Side-chain substitutions in a nanobody against a DNA-packaging protein

Target, a DNA-packaging protein from Oscillospiraceae: MLTVQDLRAYLRLTSDKLDQEIQDTMDAAKLDLASAGMNDVDNALVDMAIKLYARWKFNYADKADQYRRDYQELKAALALVYPQGEEDQNV

Starting nanobody, the binder, numbered sequentially along its chain: QVQLVESGGGLVQTGDSLRLSCAASGRTFGIFIMGWFRQAPGKERELVAAILWRIGMPYYADFAKGRFTISRDNAKNMLYLRMSSLKPEDTAVYYCAATRPAIDIEKPEKWAYWGQGTQVTVSS

Predicted starting complex, target first:
């Protein structure tokens, strides 16, 4: 399971002073993924999506636009497989 | 089609580091996931780490966090697994694998492409 401590590391933050903002960002990512069909899903691809979302919202390495596009691309790919239980059958 | 060839396995001692390599060839579309699985004697294959091929965002199984690093070099079509602080329980055949997004990619049957495996043996 992805933790606030995990995200702090992926954001290269060395203190816990932003931990509440990190938690709020994780919660927002989960809500956004749930709206696309990934409600209460906890797996490797969802973890990777949340990391991309956090890097977007924190403007990691001054590349927020890149992380936004990467997040949206992964989210769209995941939406095609949920709740189907199989590879996408993209139209 | 994607072809995968692992290398870098061998015999090492507890506490050592080792880097595995996987040469990938062929073509991919859209979001593509590369990863490492391992299979210890008498056990099922288990996911070690995965990475979004183009994007570079990694995932680690709990036992790998803090000890293993997955990376890729898209220009060279190489996937890597650097393993540090190796323990006897890390002894296994390590497989490079690739797939498209699917539910439960932790499960080996969800992965479409596999290498032949490389043996890692960690002596006590």
């Amino acid at each position: 399971m992805l933790t606030v401590q995990d995200l702090r590391a992926y954001l290269r933050l060395t203190s816990d002073k932003l931990d509440q903002e990190i938690q709020d960002t994780m919660d927002a990512a989960k809500l956004d993924l749930a709206s696309a069909g990934m409600n209460d899903v906890d797996n490797a691809l969802v973890d990777m999506a949340i990391k991309l979302y956090a890097r977007w919202k924190f403007n990691y390495a001054d590349k927020a636009d890149q992380y936004r596009r990467d997040y949206q691309e992964l989210k769209a790919a995941l939406a095609l497989v949920y709740p189907q239980g199989e590879e996408d059958q993209n139209v | 089609q994607v072809q995968l060839v692992e290398s870098g396995g061998g015999l090492v001692q507890t506490g050592d580091s080792l880097r595995l390599s996987c040469a990938a060839s062929g073509r991919t579309f859209g979001i593509f996931i590369m990863g490492w699985f391992r299979q210890a004697p008498g056990k099922e294959r288990e996911l070690v780490a995965a990475i979004l091929w183009r994007i570079g965002m990694p995932y680690y199984a709990d036992f790998a966090k803090g000890r293993f690093t997955i990376s890729r070099d898209n220009a060279k079509n190489m996937l890597y697994l650097r393993m540090s602080s190796l323990k006897p329980e890390d002894t296994a055949v390590y497989y490079c694998a690739a797939t498209r997004p699917a539910i439960d990619i932790e499960k080996p049957e969800k992965w479409a492409y596999w290498g032949q495996g490389t043996q890692v043996t960690v002596s006590s």

All structures and binding effects here come from computation rather than measurement.

1. Problem: With the starting nanobody as the parent, or best design so far, what does Ile33→Pro/Ile103→Tyr/Ile105→Pro do in CDR1 and CDR3? Solution: The variant underperforms badly in silico, with no reliable pose. In the parent, Ile33 touches target Leu45, Ile105 meets target Ala44 and Leu45, and Ile103 lies against target Val81, Tyr82 and Gly85. The prolines may distort the backbone, or tyrosine may crowd its site.

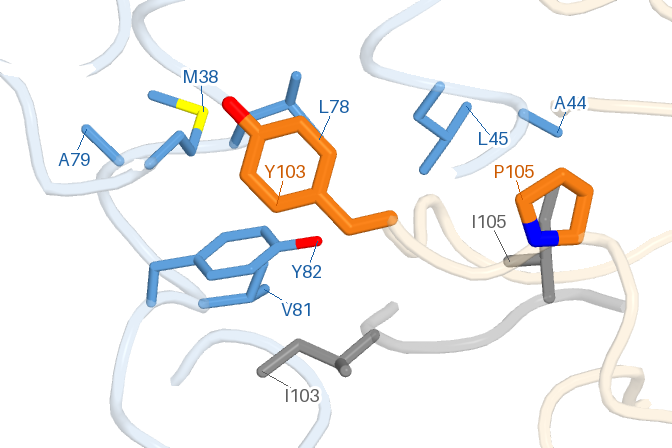
Ile103→Tyr/Ile105→Pro laid onto the parent's pose near target Ala44, Leu45, Val81 and Tyr82, with old side chains gray, new ones orange and target residues blue. The close-ups each come from a single predicted structure, whose polar contacts are dashed; a bond that most other predictions lack is treated as absent in the text.

2. Problem: How does Met57→Phe/Arg100→Leu/Glu106→Asp, spanning CDR2 and CDR3, fare? Solution: It is predicted to impair binding severely, and its placement is uncertain. The parent's flexible Met57 fits against target Met48, Lys51, Leu52 and Arg55, where a rigid ring may adapt poorly. Shortening Glu106 could also cost its hydrogen bond to the target's Ala44 backbone. Arg100 has no steady contact to lose.

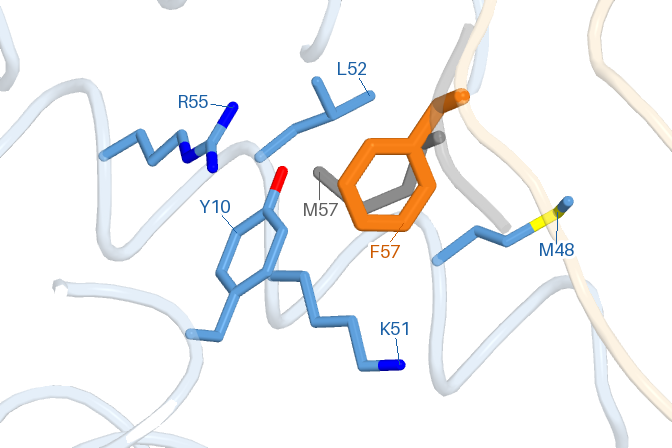
Met57→Phe beside target Met48, Lys51, Leu52 and Arg55.

3. Problem: What follows from Ile31→Leu in CDR1 with Arg100→Phe/Pro101→Ile in CDR3? Solution: This variant ranks lower. Leu31 keeps isoleucine's contacts with target Glu73 and Ala77 but loses Leu74, while Phe100 makes no lasting contact. Ile101 packs against target Leu45, Ala77 and Leu78, where proline only grazes the surface, so added hydrophobic contact does not guarantee a better design.

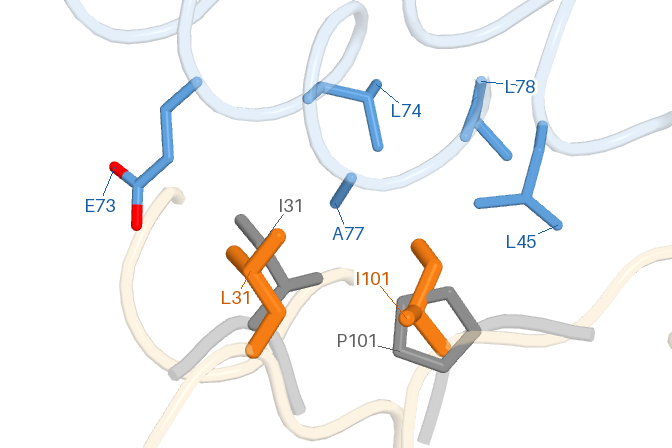
Ile31→Leu/Pro101→Ile with target Leu45, Glu73, Leu74, Ala77 and Leu78.

4. Problem: How does CDR2 respond to Leu52→Trp/Arg54→Lys? Solution: By the model, the variant is far less likely to bind, and no dependable pose emerges. Binder Leu52 normally rests on target Met48 and Leu74, where tryptophan may be too bulky. Lysine keeps the charge of Arg54 but may not reproduce its salt bridges to target Asp70 and Glu73.

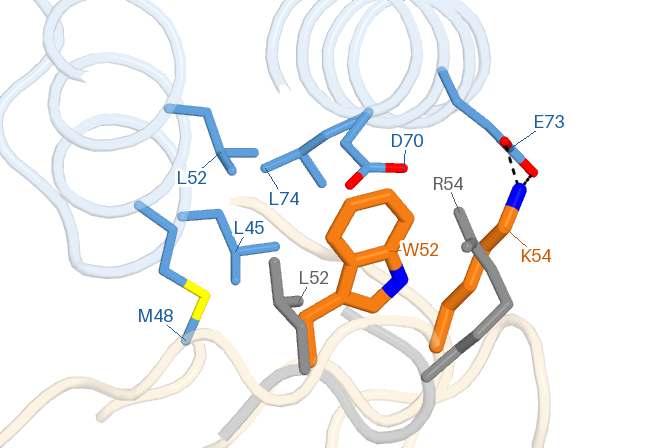
Leu52→Trp/Arg54→Lys near target Met48, Asp70, Glu73 and Leu74.

5. Problem: What comes of Ile33→Phe/Tyr59→Leu/Ile103→Leu, one substitution in each CDR? Solution: It ranks about level with the parent, which is retained. Phe33 adds target Met48 to its Leu45 contact. Leu59 keeps target Met48 but loses Ala44 and Asp47, and Leu103 keeps target Val81 and Tyr82 but loses Gly85. The pose shifts, with binder Phe32 replacing Ile31 against target Leu74 and Ala77. Gains and losses may roughly cancel.

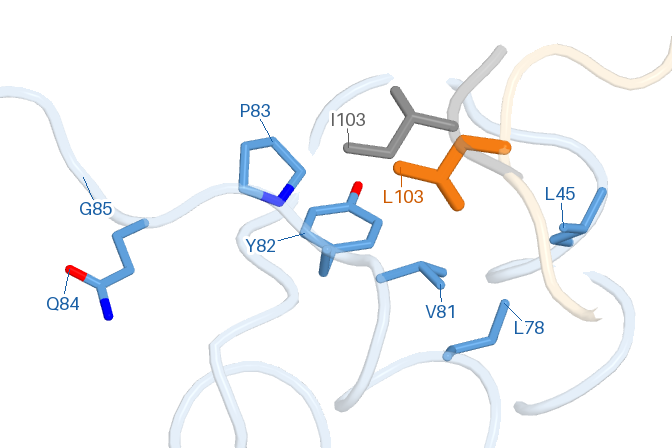
Ile103→Leu beside target Val81, Tyr82 and Gly85.

6. Problem: Where does Met57→Phe in CDR2 with Ile103→Arg in CDR3 stand? Solution: It ranks far lower and cannot be placed with confidence. Phenylalanine again replaces the methionine lying on the target helix that carries Met48, while arginine puts a charge where isoleucine covers target Val81 and Tyr82. Either could disrupt the packing.

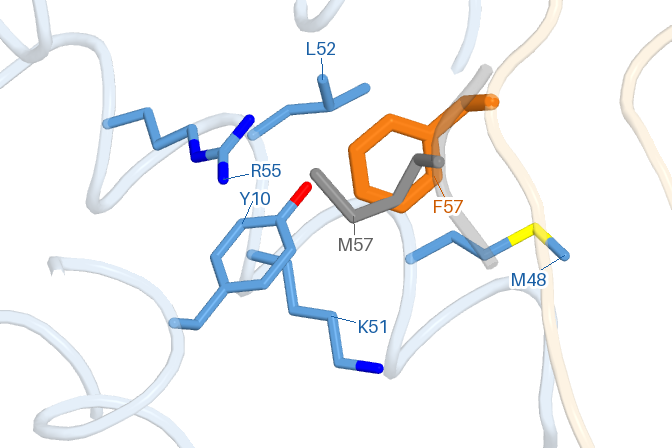
Met57→Phe with target Tyr10, Met48, Lys51, Leu52 and Arg55.

7. Problem: What is the effect of Met57→Lys/Arg100→His, in the same two loops? Solution: Predicted binding is greatly impaired, with no trustworthy pose. Lysine is long and flexible like methionine, but would bring positive charge near target Lys51 and Arg55. That seems the likelier cause, since Arg100 does not steadily engage the target.

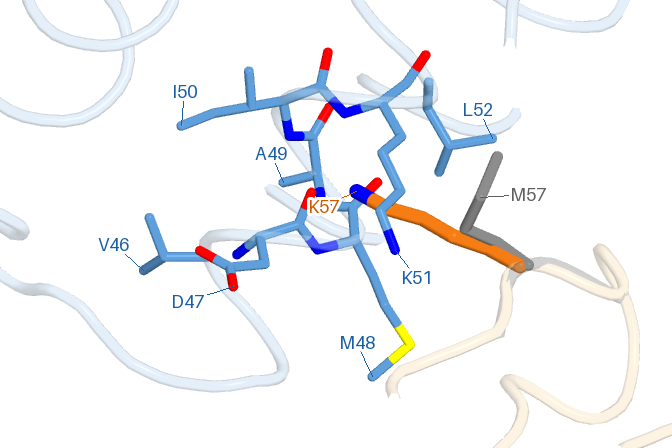
Met57→Lys laid onto the parent's pose near target Met48, Lys51 and Leu52.

8. Problem: What happens with Ile33→Ala in CDR1 and Leu52→Tyr in CDR2? Solution: The pair underperforms heavily in silico, leaving the binder's position unresolved. Alanine may fall short of target Leu45, which Ile33 touches. Tyrosine brings a ring and a polar hydroxyl to the site where leucine fits against target Met48 and Leu74, plausibly a poor match.

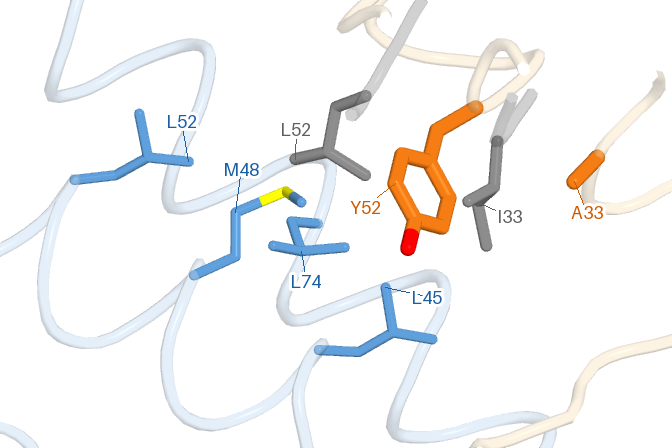
Ile33→Ala/Leu52→Tyr near target Leu45, Met48 and Leu74.

9. Problem: How does Pro58→Met/Tyr59→Ser in CDR2, with Ala102→Pro in CDR3, compare? Solution: The model makes it much less likely to bind. Met58 loses proline's contact with target Tyr10 and its backbone hydrogen bond to target Lys51. Little Ser59 only brushes target Ala44 and Met48, which tyrosine covers. In a shifted pose, Pro102 gains target Ala77, Leu78 and Val81, apparently too little to offset the loosened CDR2.

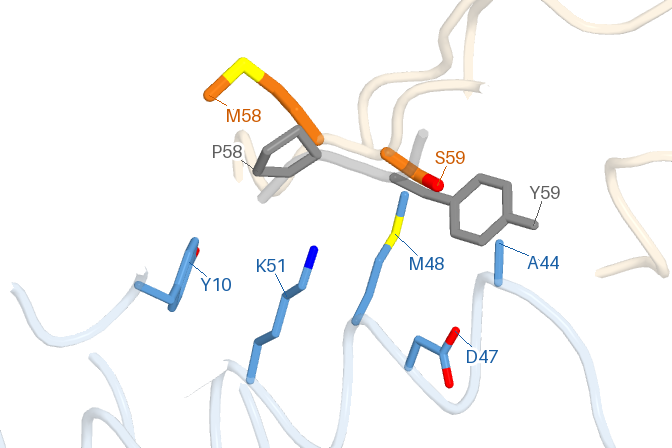
Pro58→Met/Tyr59→Ser with target Tyr10, Ala44, Asp47, Met48 and Lys51.

10. Problem: What does Met57→Val/Tyr59→Glu do within CDR2? Solution: It ranks far below the parent. The shorter Val57 keeps target Met48, Lys51 and Leu52 but no longer reaches Arg55. Glu59 retains tyrosine's neighbors and forms a salt bridge with target Lys51, yet sits close to target Asp47, whose like charge may cancel the benefit. Binder Ile31 also loses its contacts.

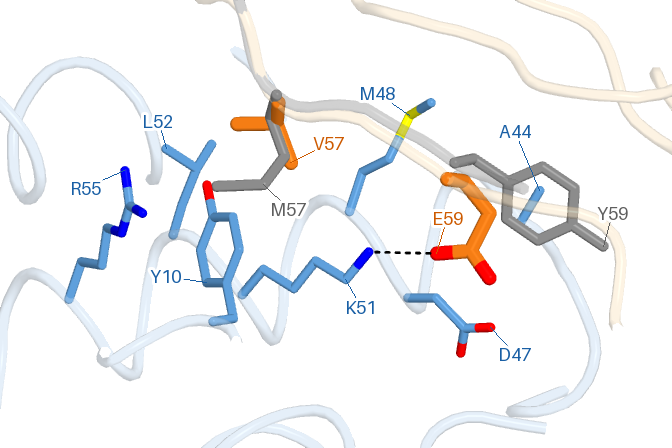
Met57→Val/Tyr59→Glu beside target Asp47, Met48, Lys51 and Arg55.

11. Problem: And Ile31→Tyr in CDR1 with Tyr59→Met in CDR2? Solution: A large loss of binding is predicted, and no convincing pose is found. The parent's Ile31 lies on target Glu73, Leu74 and Ala77, and its Tyr59 on target Ala44, Asp47 and Met48. Variant 5 ranks level without the Ile31 contacts or the Tyr59 ring, so losing those does not readily explain the drop.

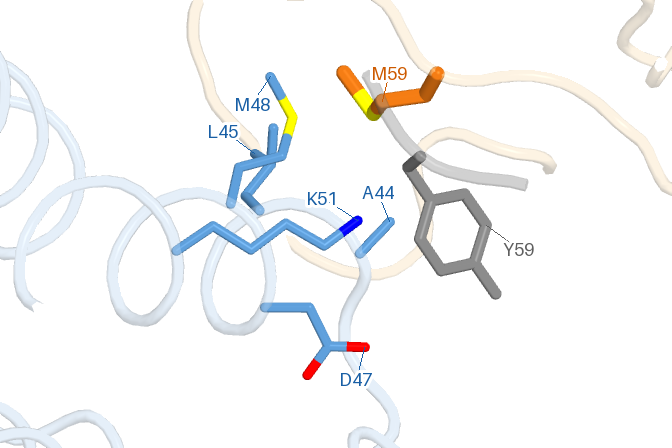
Tyr59→Met near target Ala44, Asp47 and Met48.

12. Problem: What results from Ile33→Val in CDR1 with Pro101→Lys/Lys110→Glu in CDR3? Solution: The variant outperforms the parent in silico and becomes the new parent. Val33 loses target Leu45, Lys101 only skims target Val81, and position 110 makes no steady contact before or after. The pose shifts, however: binder Phe32 takes over from Ile31 on target Leu74 and Ala77, and binder Arg54 gains packing against target Glu73. This reseating may help, though a similar Phe32 switch brings no net gain in variant 5.

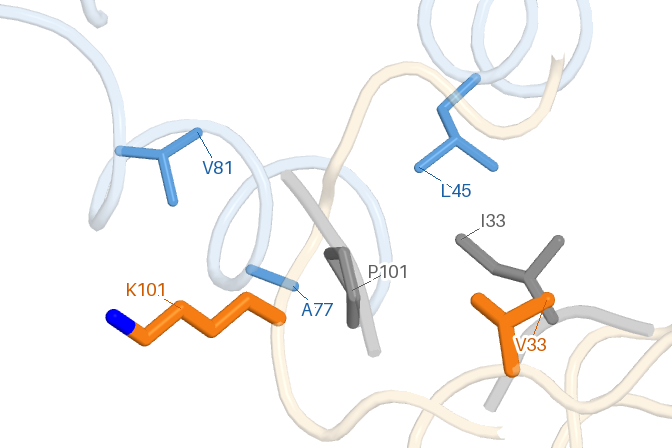
Ile33→Val/Pro101→Lys with target Leu45, Ala77 and Val81.

13. Problem: On this parent, how does Phe32→Leu/Ala102→Lys, in CDR1 and CDR3, perform? Solution: It is less likely to bind, by the model. Leu32 makes only glancing contact where phenylalanine packs against target Leu74 and Ala77. Lys102 keeps alanine's contact with target Leu78 but loses Ala77. The pose moves and binder Gln1 reaches target Asp88 and Gln89, which seemingly cannot repay the thinner hydrophobic packing.

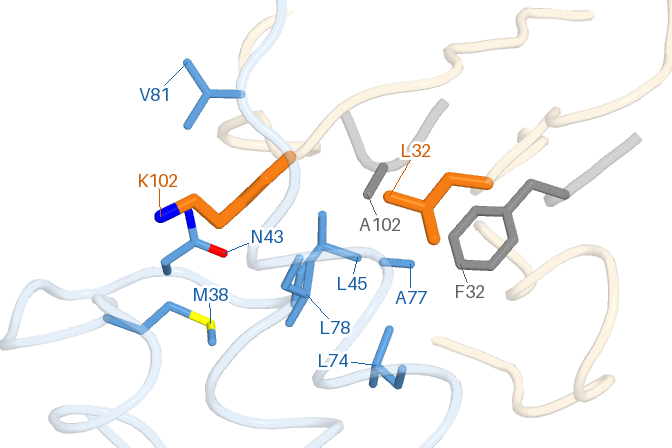
Phe32→Leu/Ala102→Lys near target Leu45, Leu74, Ala77 and Leu78.

14. Problem: What about Met57→Phe in CDR2 with Ala102→Pro/Ile103→Val in CDR3? Solution: The variant underperforms by a wide margin in silico. Phe57 touches the same target residues as methionine now does: Tyr10, Met48, Lys51 and Leu52. Pro102 trades target Ala77 and Leu78 for Val81, and Val103, like Ile103 in this parent, hardly meets the target. The contacts do little to explain so large a fall, though every variant with Phe57 fares poorly.

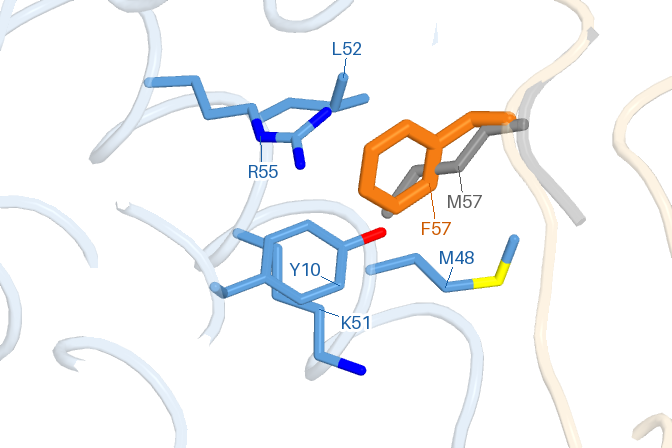
Met57→Phe against target Tyr10, Met48, Lys51 and Leu52.

15. Problem: How does Leu52→Ala/Ile55→Trp in CDR2, with Asp104→Asn in CDR3, turn out? Solution: It ranks much lower, without a credible pose. Alanine may leave a gap where leucine meets target Met48 and Leu74, while tryptophan may crowd the site of Ile55 beside target Asp70 and Glu73. Asp104 only grazes target Asp42 and Asn43, making it a less obvious cause.

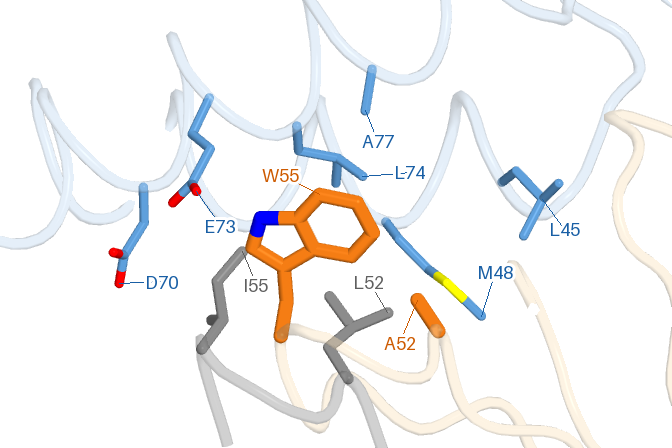
Leu52→Ala/Ile55→Trp near target Met48, Asp70, Glu73 and Leu74.

16. Problem: What does Thr99→Val/Arg100→Phe do in CDR3? Solution: It is predicted to improve binding and is carried forward. Neither position steadily touches the target, before or after. Elsewhere, binder Phe32 gains target Leu45, Ile55 gains target Leu74, and Lys101 settles onto target Val81, while Met57 loses target Tyr10 and Ala102 loses target Ala77 and Leu78. The effect is probably indirect, perhaps through loop shape. Phe100 also appears in the lower-ranked variant 3, so context may matter.

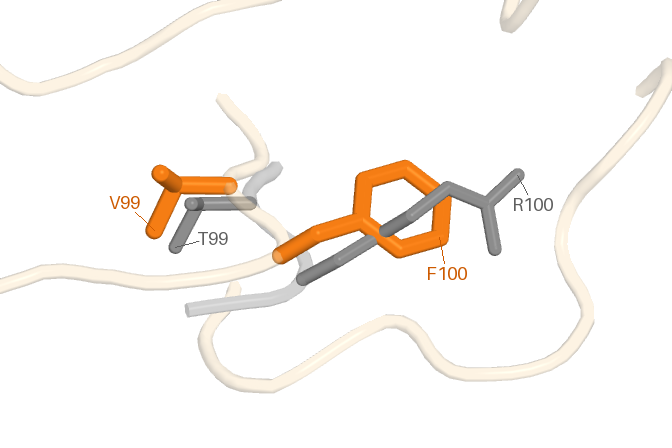
Thr99→Val/Arg100→Phe, with no target residue close enough to be drawn.

Variant 16 is the best design overall. It carries Ile33→Val/Thr99→Val/Arg100→Phe/Pro101→Lys/Lys110→Glu, ranks far above the start and has a confidently predicted interface.

Final nanobody: QVQLVESGGGLVQTGDSLRLSCAASGRTFGIFVMGWFRQAPGKERELVAAILWRIGMPYYADFAKGRFTISRDNAKNMLYLRMSSLKPEDTAVYYCAAVFKAIDIEKPEEWAYWGQGTQVTVSS

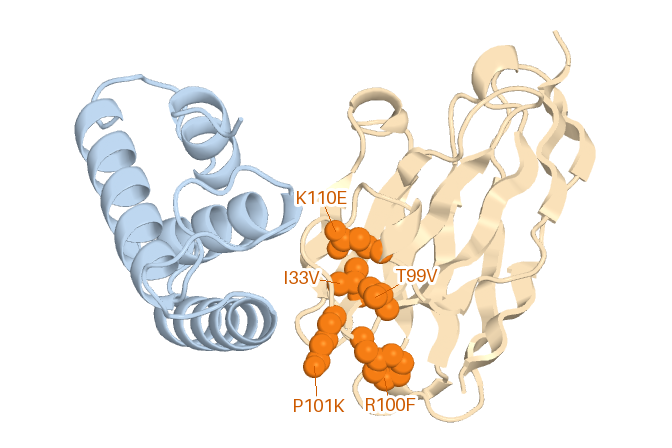
The whole final complex, with the target pale blue, the binder pale orange and side chains that differ from the start as orange spheres.

The predictions favor close hydrophobic packing on the target's helices. In CDR1, they favor an aromatic Phe32 over target Leu45, Leu74, Ala77 and Leu78. In CDR2, they favor medium aliphatic side chains: Leu52 on target Met48 and Leu74, Ile55 by target Asp70, Glu73 and Leu74, and flexible Met57 on target Met48, Lys51 and Leu52. Arg54 supplies a positive partner for target Glu73, and Tyr59 covers target Ala44 and Met48, though leucine there is tolerated in one combination. In CDR3, Ile105 packs against target Ala44 and Leu45, Lys101 against target Val81, and Ile103 against target Val81 and Tyr82, with a backbone hydrogen bond to target Asn43.

The predictions disfavor variants with a ring or alanine at binder position 52, phenylalanine, lysine or valine at 57, serine or glutamate at 59, or tyrosine or arginine at 103. Because every variant combines substitutions, these preferences remain inferences. Both predicted gains come from residues with little direct contact, which suggests keeping the CDR2 contacts intact and varying the positions that help seat the loops.